# Reading a minibinder's interface with a bacterial HEPN protein

The surface this binder covers is mostly helical, with a hydrophobic patch, an acidic stretch and a rim of loops. It belongs to a bacterial HEPN domain-containing protein, which the 79-residue minibinder meets mainly through its second and fourth helices.

Target sequence: MEVKKQIEHWINTAVDDLETAELLIKNNKILFGLFICHLCIEKGIKAHVVRCTFNVPPKVHNLSYLLEKTDLIPSESQLLFCDTLMYYQLEGRYPAFYPKIPTQAKSEEILQQTKDLLQWLKAKL

Starting binder: SVEIMYRQLYAIYRNEFGMPEEDAKKLLEKTRRKFAGIEVEASKMVGRIVKESGGDPSLEDLFILMGELADLNEKYLNQ

The two are predicted to dock like this:
């Protein structure tokens, strides 16, 4: 049975991403850190997609779309935070369209919200 | 080769990200764990970006690399 192993792999790599994001933000690589925050939550939600469907998650980066494939009921503030994270999904964007770099303090706030959301995702596995 | 990939990644962490040695080593260890079992494909991606940038990758090059490595990792999660 591969489902339990896949779920564990998705959530463990999400935890590793959170720590990577923390290192990047600590070292003033703000946009990289916030990009990894998005990947962290994407992987956390993909663990739930596997839990709910017993299938490979879709290869997409849209957090709202992935949540629709799960039985999770996020709060309104959690959904708004997912929208914030999707603003930092930078793969495939030209540099002219990168978001304005937030302050260190704002970035640490986003990091904390990422930690909180990942913990919520882990608790519901 | 795999060892070349890790040397290239370490150099990126130290020189492009400006990380202290301790933080760069910690990040490299996490990268090594993440890519266990897919190092050959990962090394090709890292090597290509470093080569195409002349050893001085831009911010855009690094975001492309991070996205491609994330996609590669997801591909092997499903195998």
């Amino acid at each position: 049975m591969e489902v339990k192993k896949q779920i564990e792999h998705w959530i463990n790599t999400a935890v590793d991403d959170l720590e990577t994001a923390e290192l990047l933000i600590k070292n003033n690589k703000i946009l990289f850190g916030l990009f990894i925050c998005h990947l962290c939550i994407e992987k956390g939600i993909k663990a739930h997609v596997v839990r709910c469907t017993f299938n490979v998650p879709p290869k997409v980066h849209n957090l709202s779309y992935l949540l629709e494939k799960t039985d999770l009921i996020p709060s309104e503030s959690q959904l708004l935070f997912c929208d914030t994270l999707m603003y930092y999904q930078l793969e495939g964007r030209y540099p002219a369209f990168y978001p304005k770099i937030p302050t260190q303090a704002k970035s640490e706030e986003i990091l904390q919200q990422t930690k909180d959301l990942l913990q919520w995702l882990k608790a519901k596995l | 080769s795999v060892e070349i990939m890790y040397r290239q990644l370490y150099a990126i962490y130290r020189n492009e990200f400006g990380m202290p040695e301790e933080d760069a080593k910690k990040l490299l260890e996490k990268t090594r764990r993440k890519f266990a079992g897919i190092e050959v494909e990962a090394s090709k991606m890292v090597g290509r970006i470093v080569k195409e940038s002349g050893g001085d990758p831009s911010l855009e090059d690094l975001f492309i690399l991070m996205g491609e490595l994330a996609d590669l990792n997801e591909k092997y999660l499903n195998q």

All structures and outcomes here are computed predictions, and none has been confirmed by experiment. Each trial makes one edit to the current lead, the best design so far, beginning with the starting binder.

## Around the target's F32 and neighbouring loops

L62I, in the binder's fourth helix, ranks lower than the starting design. Leucine rests against the target's F32, whereas with isoleucine the binder cannot be placed reliably. Isoleucine branches closer to the backbone, which may suit this helical site less well.

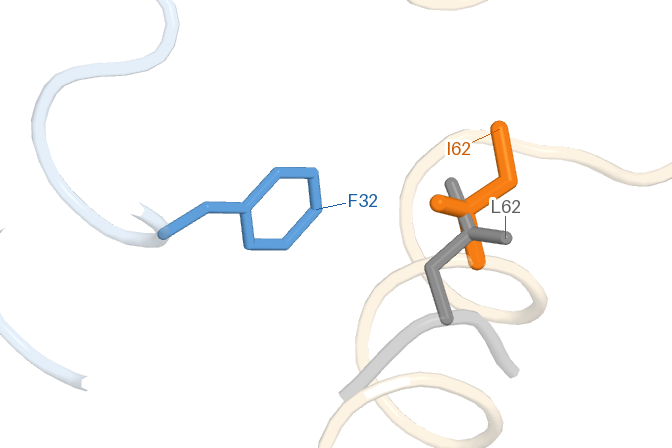
The L62I edit beside target F32, with the old side chain in gray, the new one in orange and the target in blue. Each close-up shows one of several predicted models, with close polar atoms joined by dashes; the discussion ignores those that don't recur across predictions.

With E16N, in the first helix, the modelled interface improves greatly, and this variant becomes the current lead. Both residues make a backbone hydrogen bond to the target's K29. The edit shortens the side chain and removes a negative charge, but the contacts do not explain the gain.

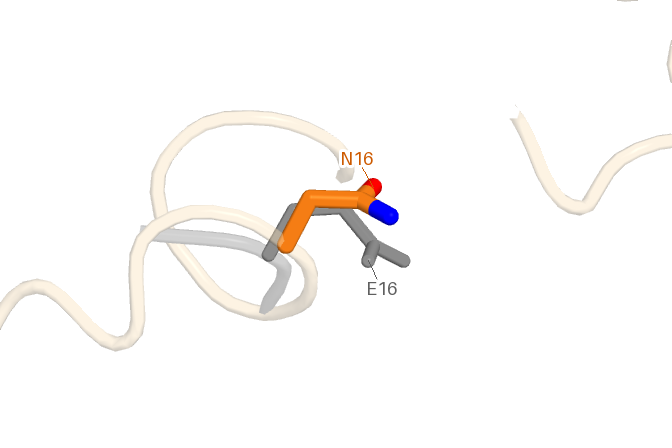
The E16N edit, with no target residue near enough to draw.

Next door, F17P ranks far lower. Phenylalanine touches the target's L24, K29 and F32, while proline retains only K29, with a backbone hydrogen bond. The binder's fourth helix also loses contact with target Y98 and T13. Proline tends to disrupt helices, so a distorted backbone may be shifting the whole binder.

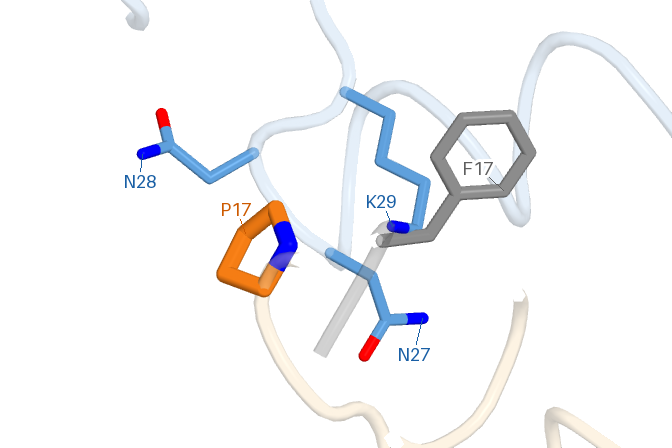
F17P near target N27, N28 and K29, with the old binder laid onto the new pose.

M19Y, in the loop after the first helix, makes the modelled interface deteriorate sharply. Methionine lies against the target's L24 and N27, and the tyrosine variant has no dependable predicted placement. A rigid ring may not fit where a flexible chain does.

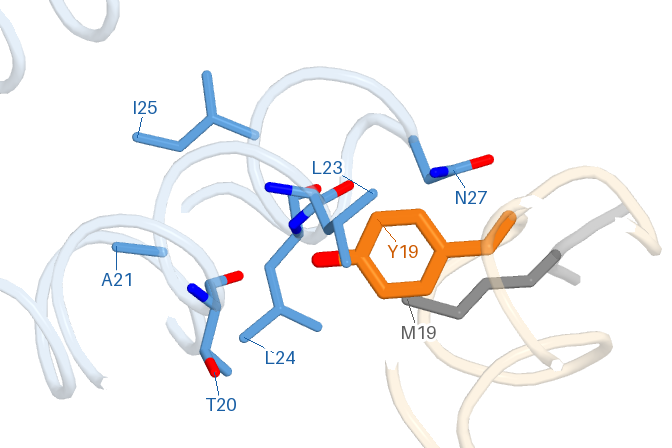
M19Y laid onto the earlier design's pose, near target residues including L23, L24 and N27.

L59R, in the fourth helix, ranks higher and is carried forward. Arginine touches the target's F32 and Y98, just as leucine does, so no new contact accounts for the result. Perhaps this position is partly exposed and suits a side chain that can meet an aromatic ring while offering a polar end to water.

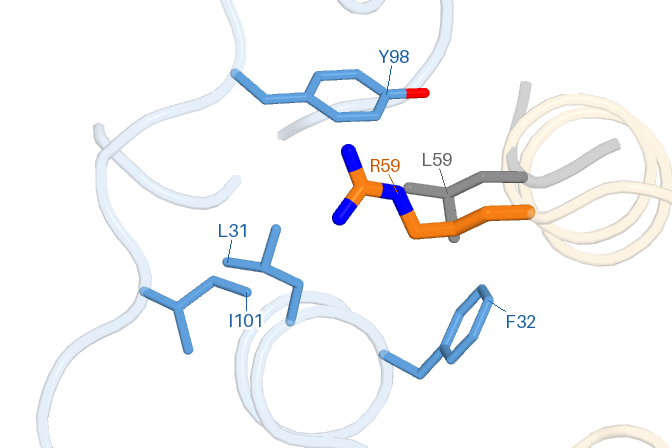
L59R with target L31, F32, Y98 and I101.

F17Y ranks lower than the current lead. Tyrosine keeps phenylalanine's contacts with the target's L24, K29 and F32, leaving the cause unclear. Its added hydroxyl may be awkward to accommodate at the tip of the ring.

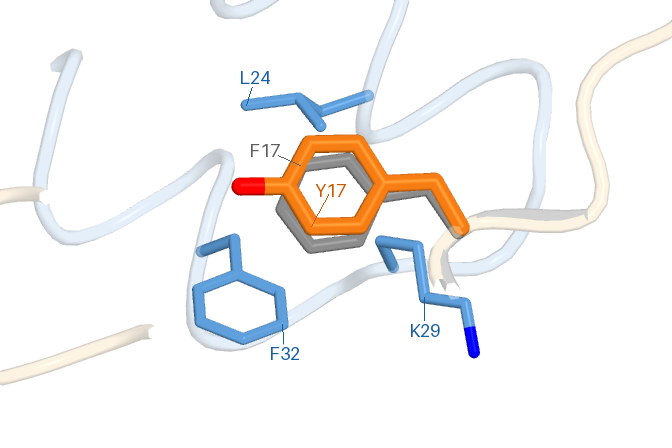
F17Y beside target L24, K29 and F32.

With E60M, in the fourth helix, the modelled interface deteriorates markedly. Glutamate leans on P95 in a target loop, but methionine finds no stable partner. Farther along the helix, binder N73 loses its hydrogen bond to target K43, and binder L77 parts from target T13. A polar residue here may help keep the helix seated.

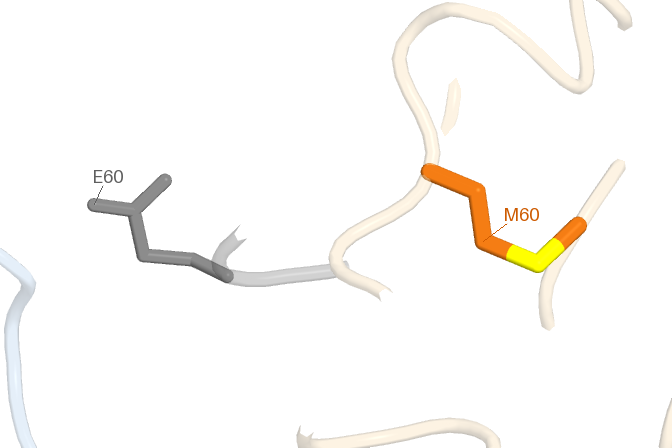
E60M with the old binder laid onto the new pose and no target residue close enough to draw.

## The second helix and the acidic stretch

K30V, in the binder's second helix, ranks far higher and joins the current lead. Lysine forms salt bridges with the target's D16 and E19, and valine gives these up while still touching both residues. Its neighbours adjust: binder R33 gains a salt bridge to target E19, binder R33 and K34 both settle against target D16, and K34 no longer sits near the like charge of target K43. A compact, neutral residue plausibly relieves crowding among positive side chains, letting the others pair more effectively.

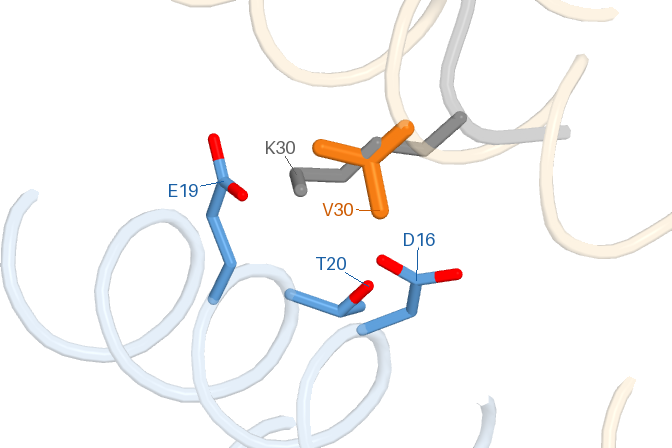
K30V facing target D16, E19 and T20.

L27S, about a turn earlier, ranks lower. Leucine covers the target's T20 and L23, whereas serine only grazes L23, and the hydrogen bond from binder K34 to target T20 disappears. Serine is probably too small and polar to fill this space.

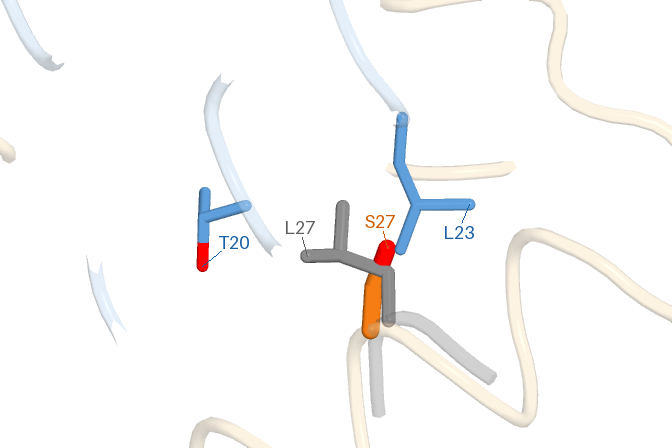
L27S next to target T20 and L23.

## Along the fourth helix to the tail

R59K leaves the ranking essentially unchanged, so arginine stays. In the current lead, arginine touches the target's F32, and lysine does the same. Arginine's particular head group appears unnecessary.

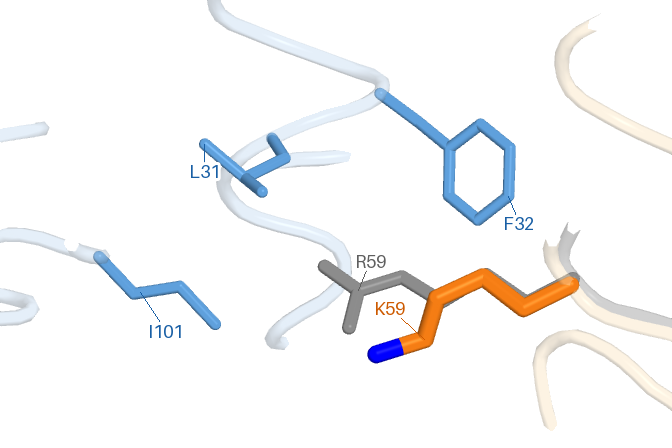
R59K with target L31, F32 and I101.

Q79N, at the binder's C terminus, makes no real difference and is not kept. Glutamine brushes the target's Q6, and asparagine brushes its M1. Such a loosely engaged tail probably contributes little.

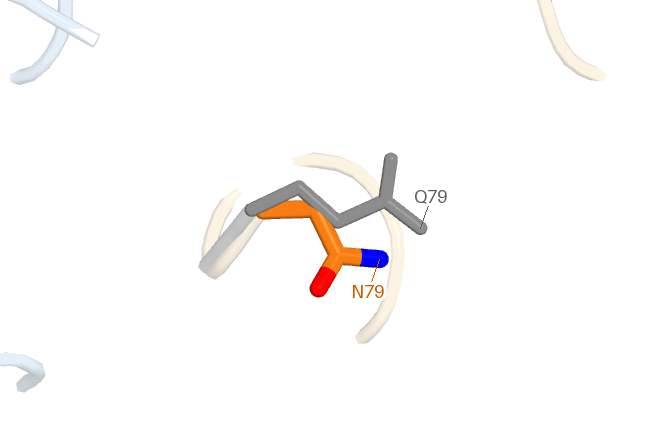
Q79N, with no target residue within drawing range.

E60Q ranks about level with the current lead, which keeps its glutamate. Glutamine preserves the contact with target P95 and adds a hydrogen bond to target Y98, without evident benefit. Set beside the methionine result, this suggests that a polar side chain of this shape matters more than a negative charge.

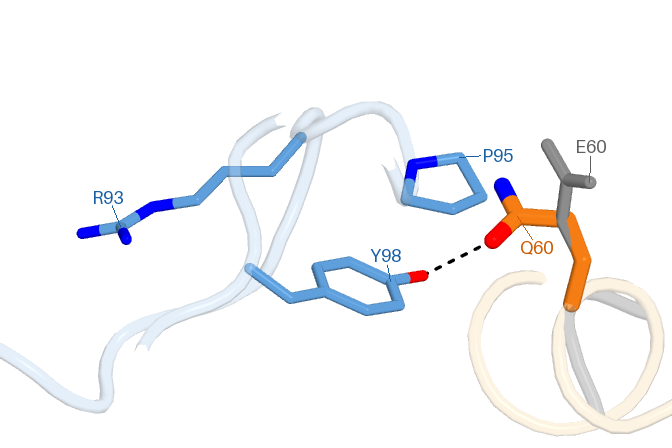
E60Q near target R93, P95 and Y98.

## Beside the target's L23 and L24

L27K makes the modelled interface deteriorate severely. Leucine sits against the target's T20 and L23, but with lysine the prediction settles on no trustworthy arrangement. Burying a charge there is likely to be costly, and together with serine this points to a need for hydrophobic bulk.

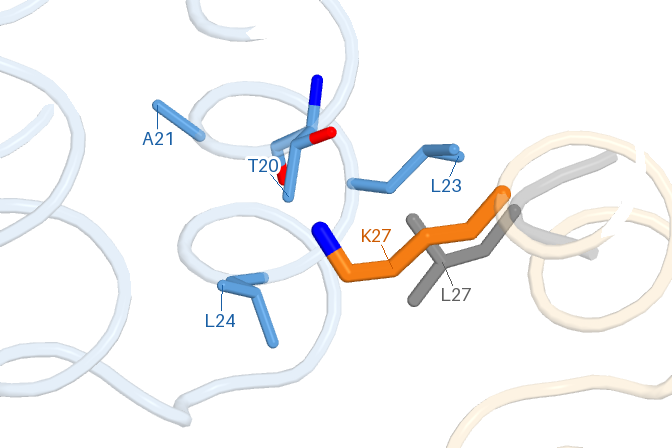
L27K laid onto the earlier design's pose, beside target T20, A21, L23 and L24.

With F17Q the ranking holds roughly steady, and phenylalanine is retained. Glutamine touches the target's K29 and makes a backbone hydrogen bond to it, but lets go of target L24 and F32. Binder M19 also loses target L23 and L24, while binder D23 gains packing against target N27. The new contacts may offset the lost ones, so the aromatic ring appears replaceable.

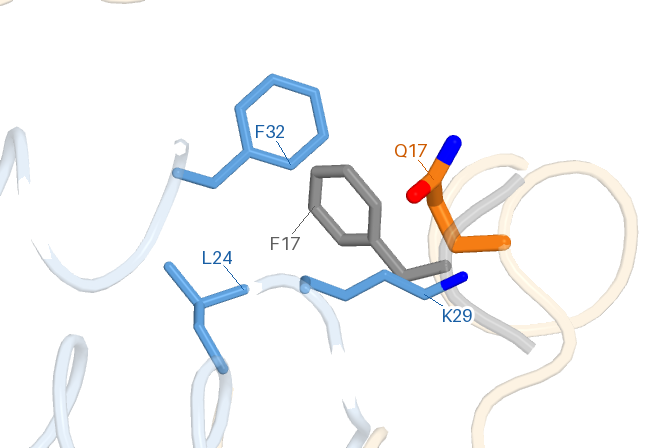
F17Q alongside target L24, K29 and F32.

## Charged and aromatic neighbours of the two helices

E74W, in the fourth helix, ranks lower. Glutamate touches the target's W10 and forms a salt bridge with its K46, despite lying near the negative E42 of the target. Tryptophan keeps W10 and reaches target K59, but loses the salt bridge. Binder N73 also switches its hydrogen bond from target K43 to H9, and binder R59 regains target Y98. The lost polar pairings seem to outweigh the added contact.

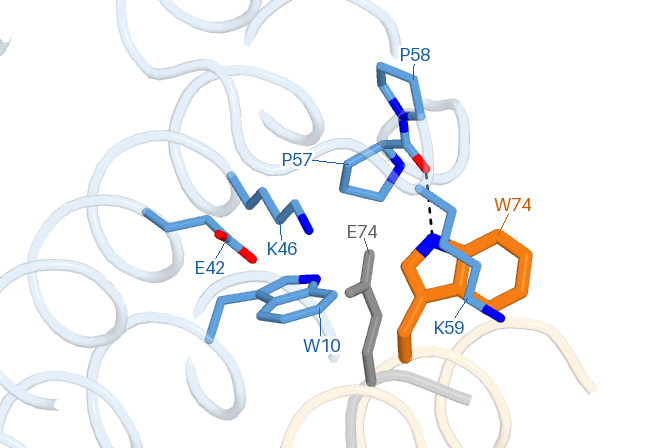
E74W among target residues including W10, E42, K46 and K59.

Under R33E, in the second helix, the modelled interface deteriorates. Arginine forms salt bridges with the target's D16 and E19, whereas glutamate loses them and puts a negative charge near D16. Exchanging attraction for repulsion is the likely cause.

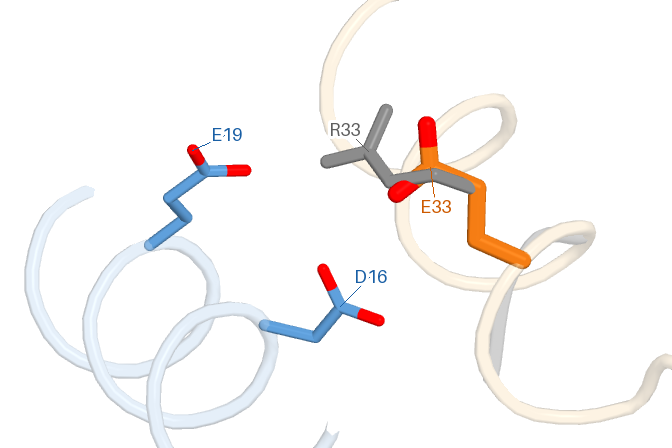
R33E opposite target D16 and E19.

A70M, in the fourth helix, ranks lower than the current lead. Alanine sits against the target's L39, and methionine keeps that contact while extending to target H61. The contacts show no obvious penalty, though the helices may approach too closely here to suit a long side chain.

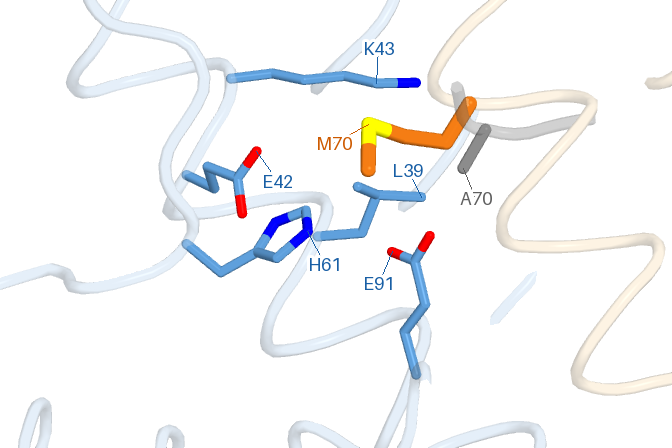
A70M with target L39, E42, K43, H61 and E91.

R59N ranks about the same, and arginine remains. Asparagine maintains the contact with the target's F32 despite being shorter and neutral. Since lysine also matches arginine, the earlier gain over leucine seems to reflect polarity more than positive charge or length.

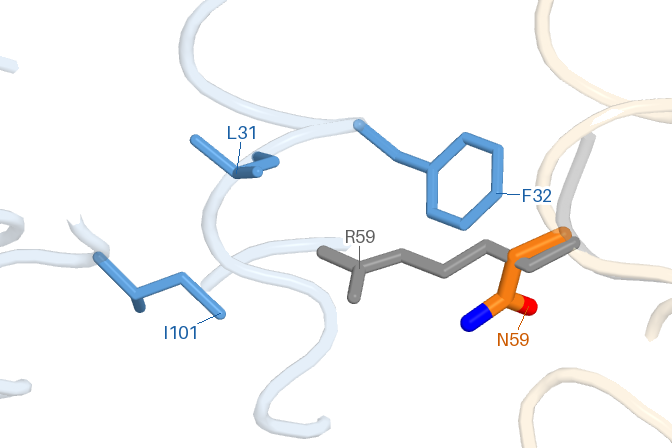
R59N beside target L31, F32 and I101.

## The whole interface

The best design overall carries E16N, L59R and K30V. It ranks far higher than the starting binder, and its interface is predicted with confidence.

Final binder: SVEIMYRQLYAIYRNNFGMPEEDAKKLLEVTRRKFAGIEVEASKMVGRIVKESGGDPSREDLFILMGELADLNEKYLNQ

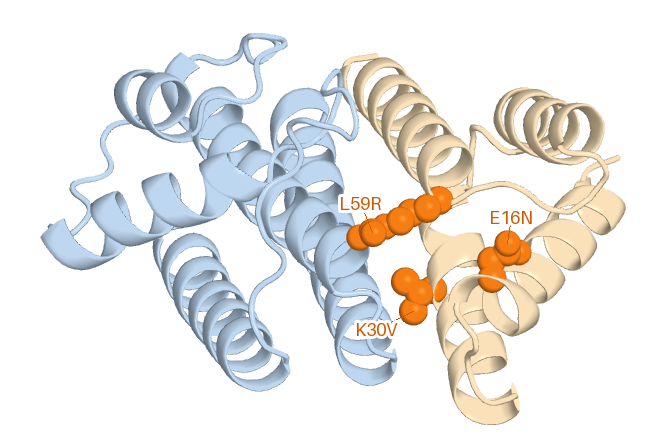
The whole final complex, with the target in pale blue, the binder in pale orange and the side chains that differ from the start as orange spheres.

The predictions favor a hydrophobic centre on the binder's fourth helix. Binder L62, F63 and M66 gather around the target's F32, with the latter two also reaching its F35, although neither of those two is varied here. Leucine is preferred to isoleucine at binder position 62, and alanine to methionine at 70. Around that centre, the predictions favor polar residues: arginine, lysine or asparagine at 59, glutamate or glutamine at 60, and glutamate at 74 to pair with target K46.

On the second helix, they favor leucine at 27 against target T20 and L23, a compact valine at 30, and positive side chains at 33 and 34 facing the target's D16, D17 and E19, with the case for 34 resting on contacts alone. In the binder's first helix and the following loop, they favor asparagine over glutamate at 16, phenylalanine or glutamine at 17, and methionine at 19.

The binder substitutions to avoid, by these predictions, are above all proline at 17, tyrosine at 19, lysine at 27 and methionine at 60. Tyrosine at 17, serine at 27, a negative charge at 33 and extra bulk at 70 or 74 also count against a design.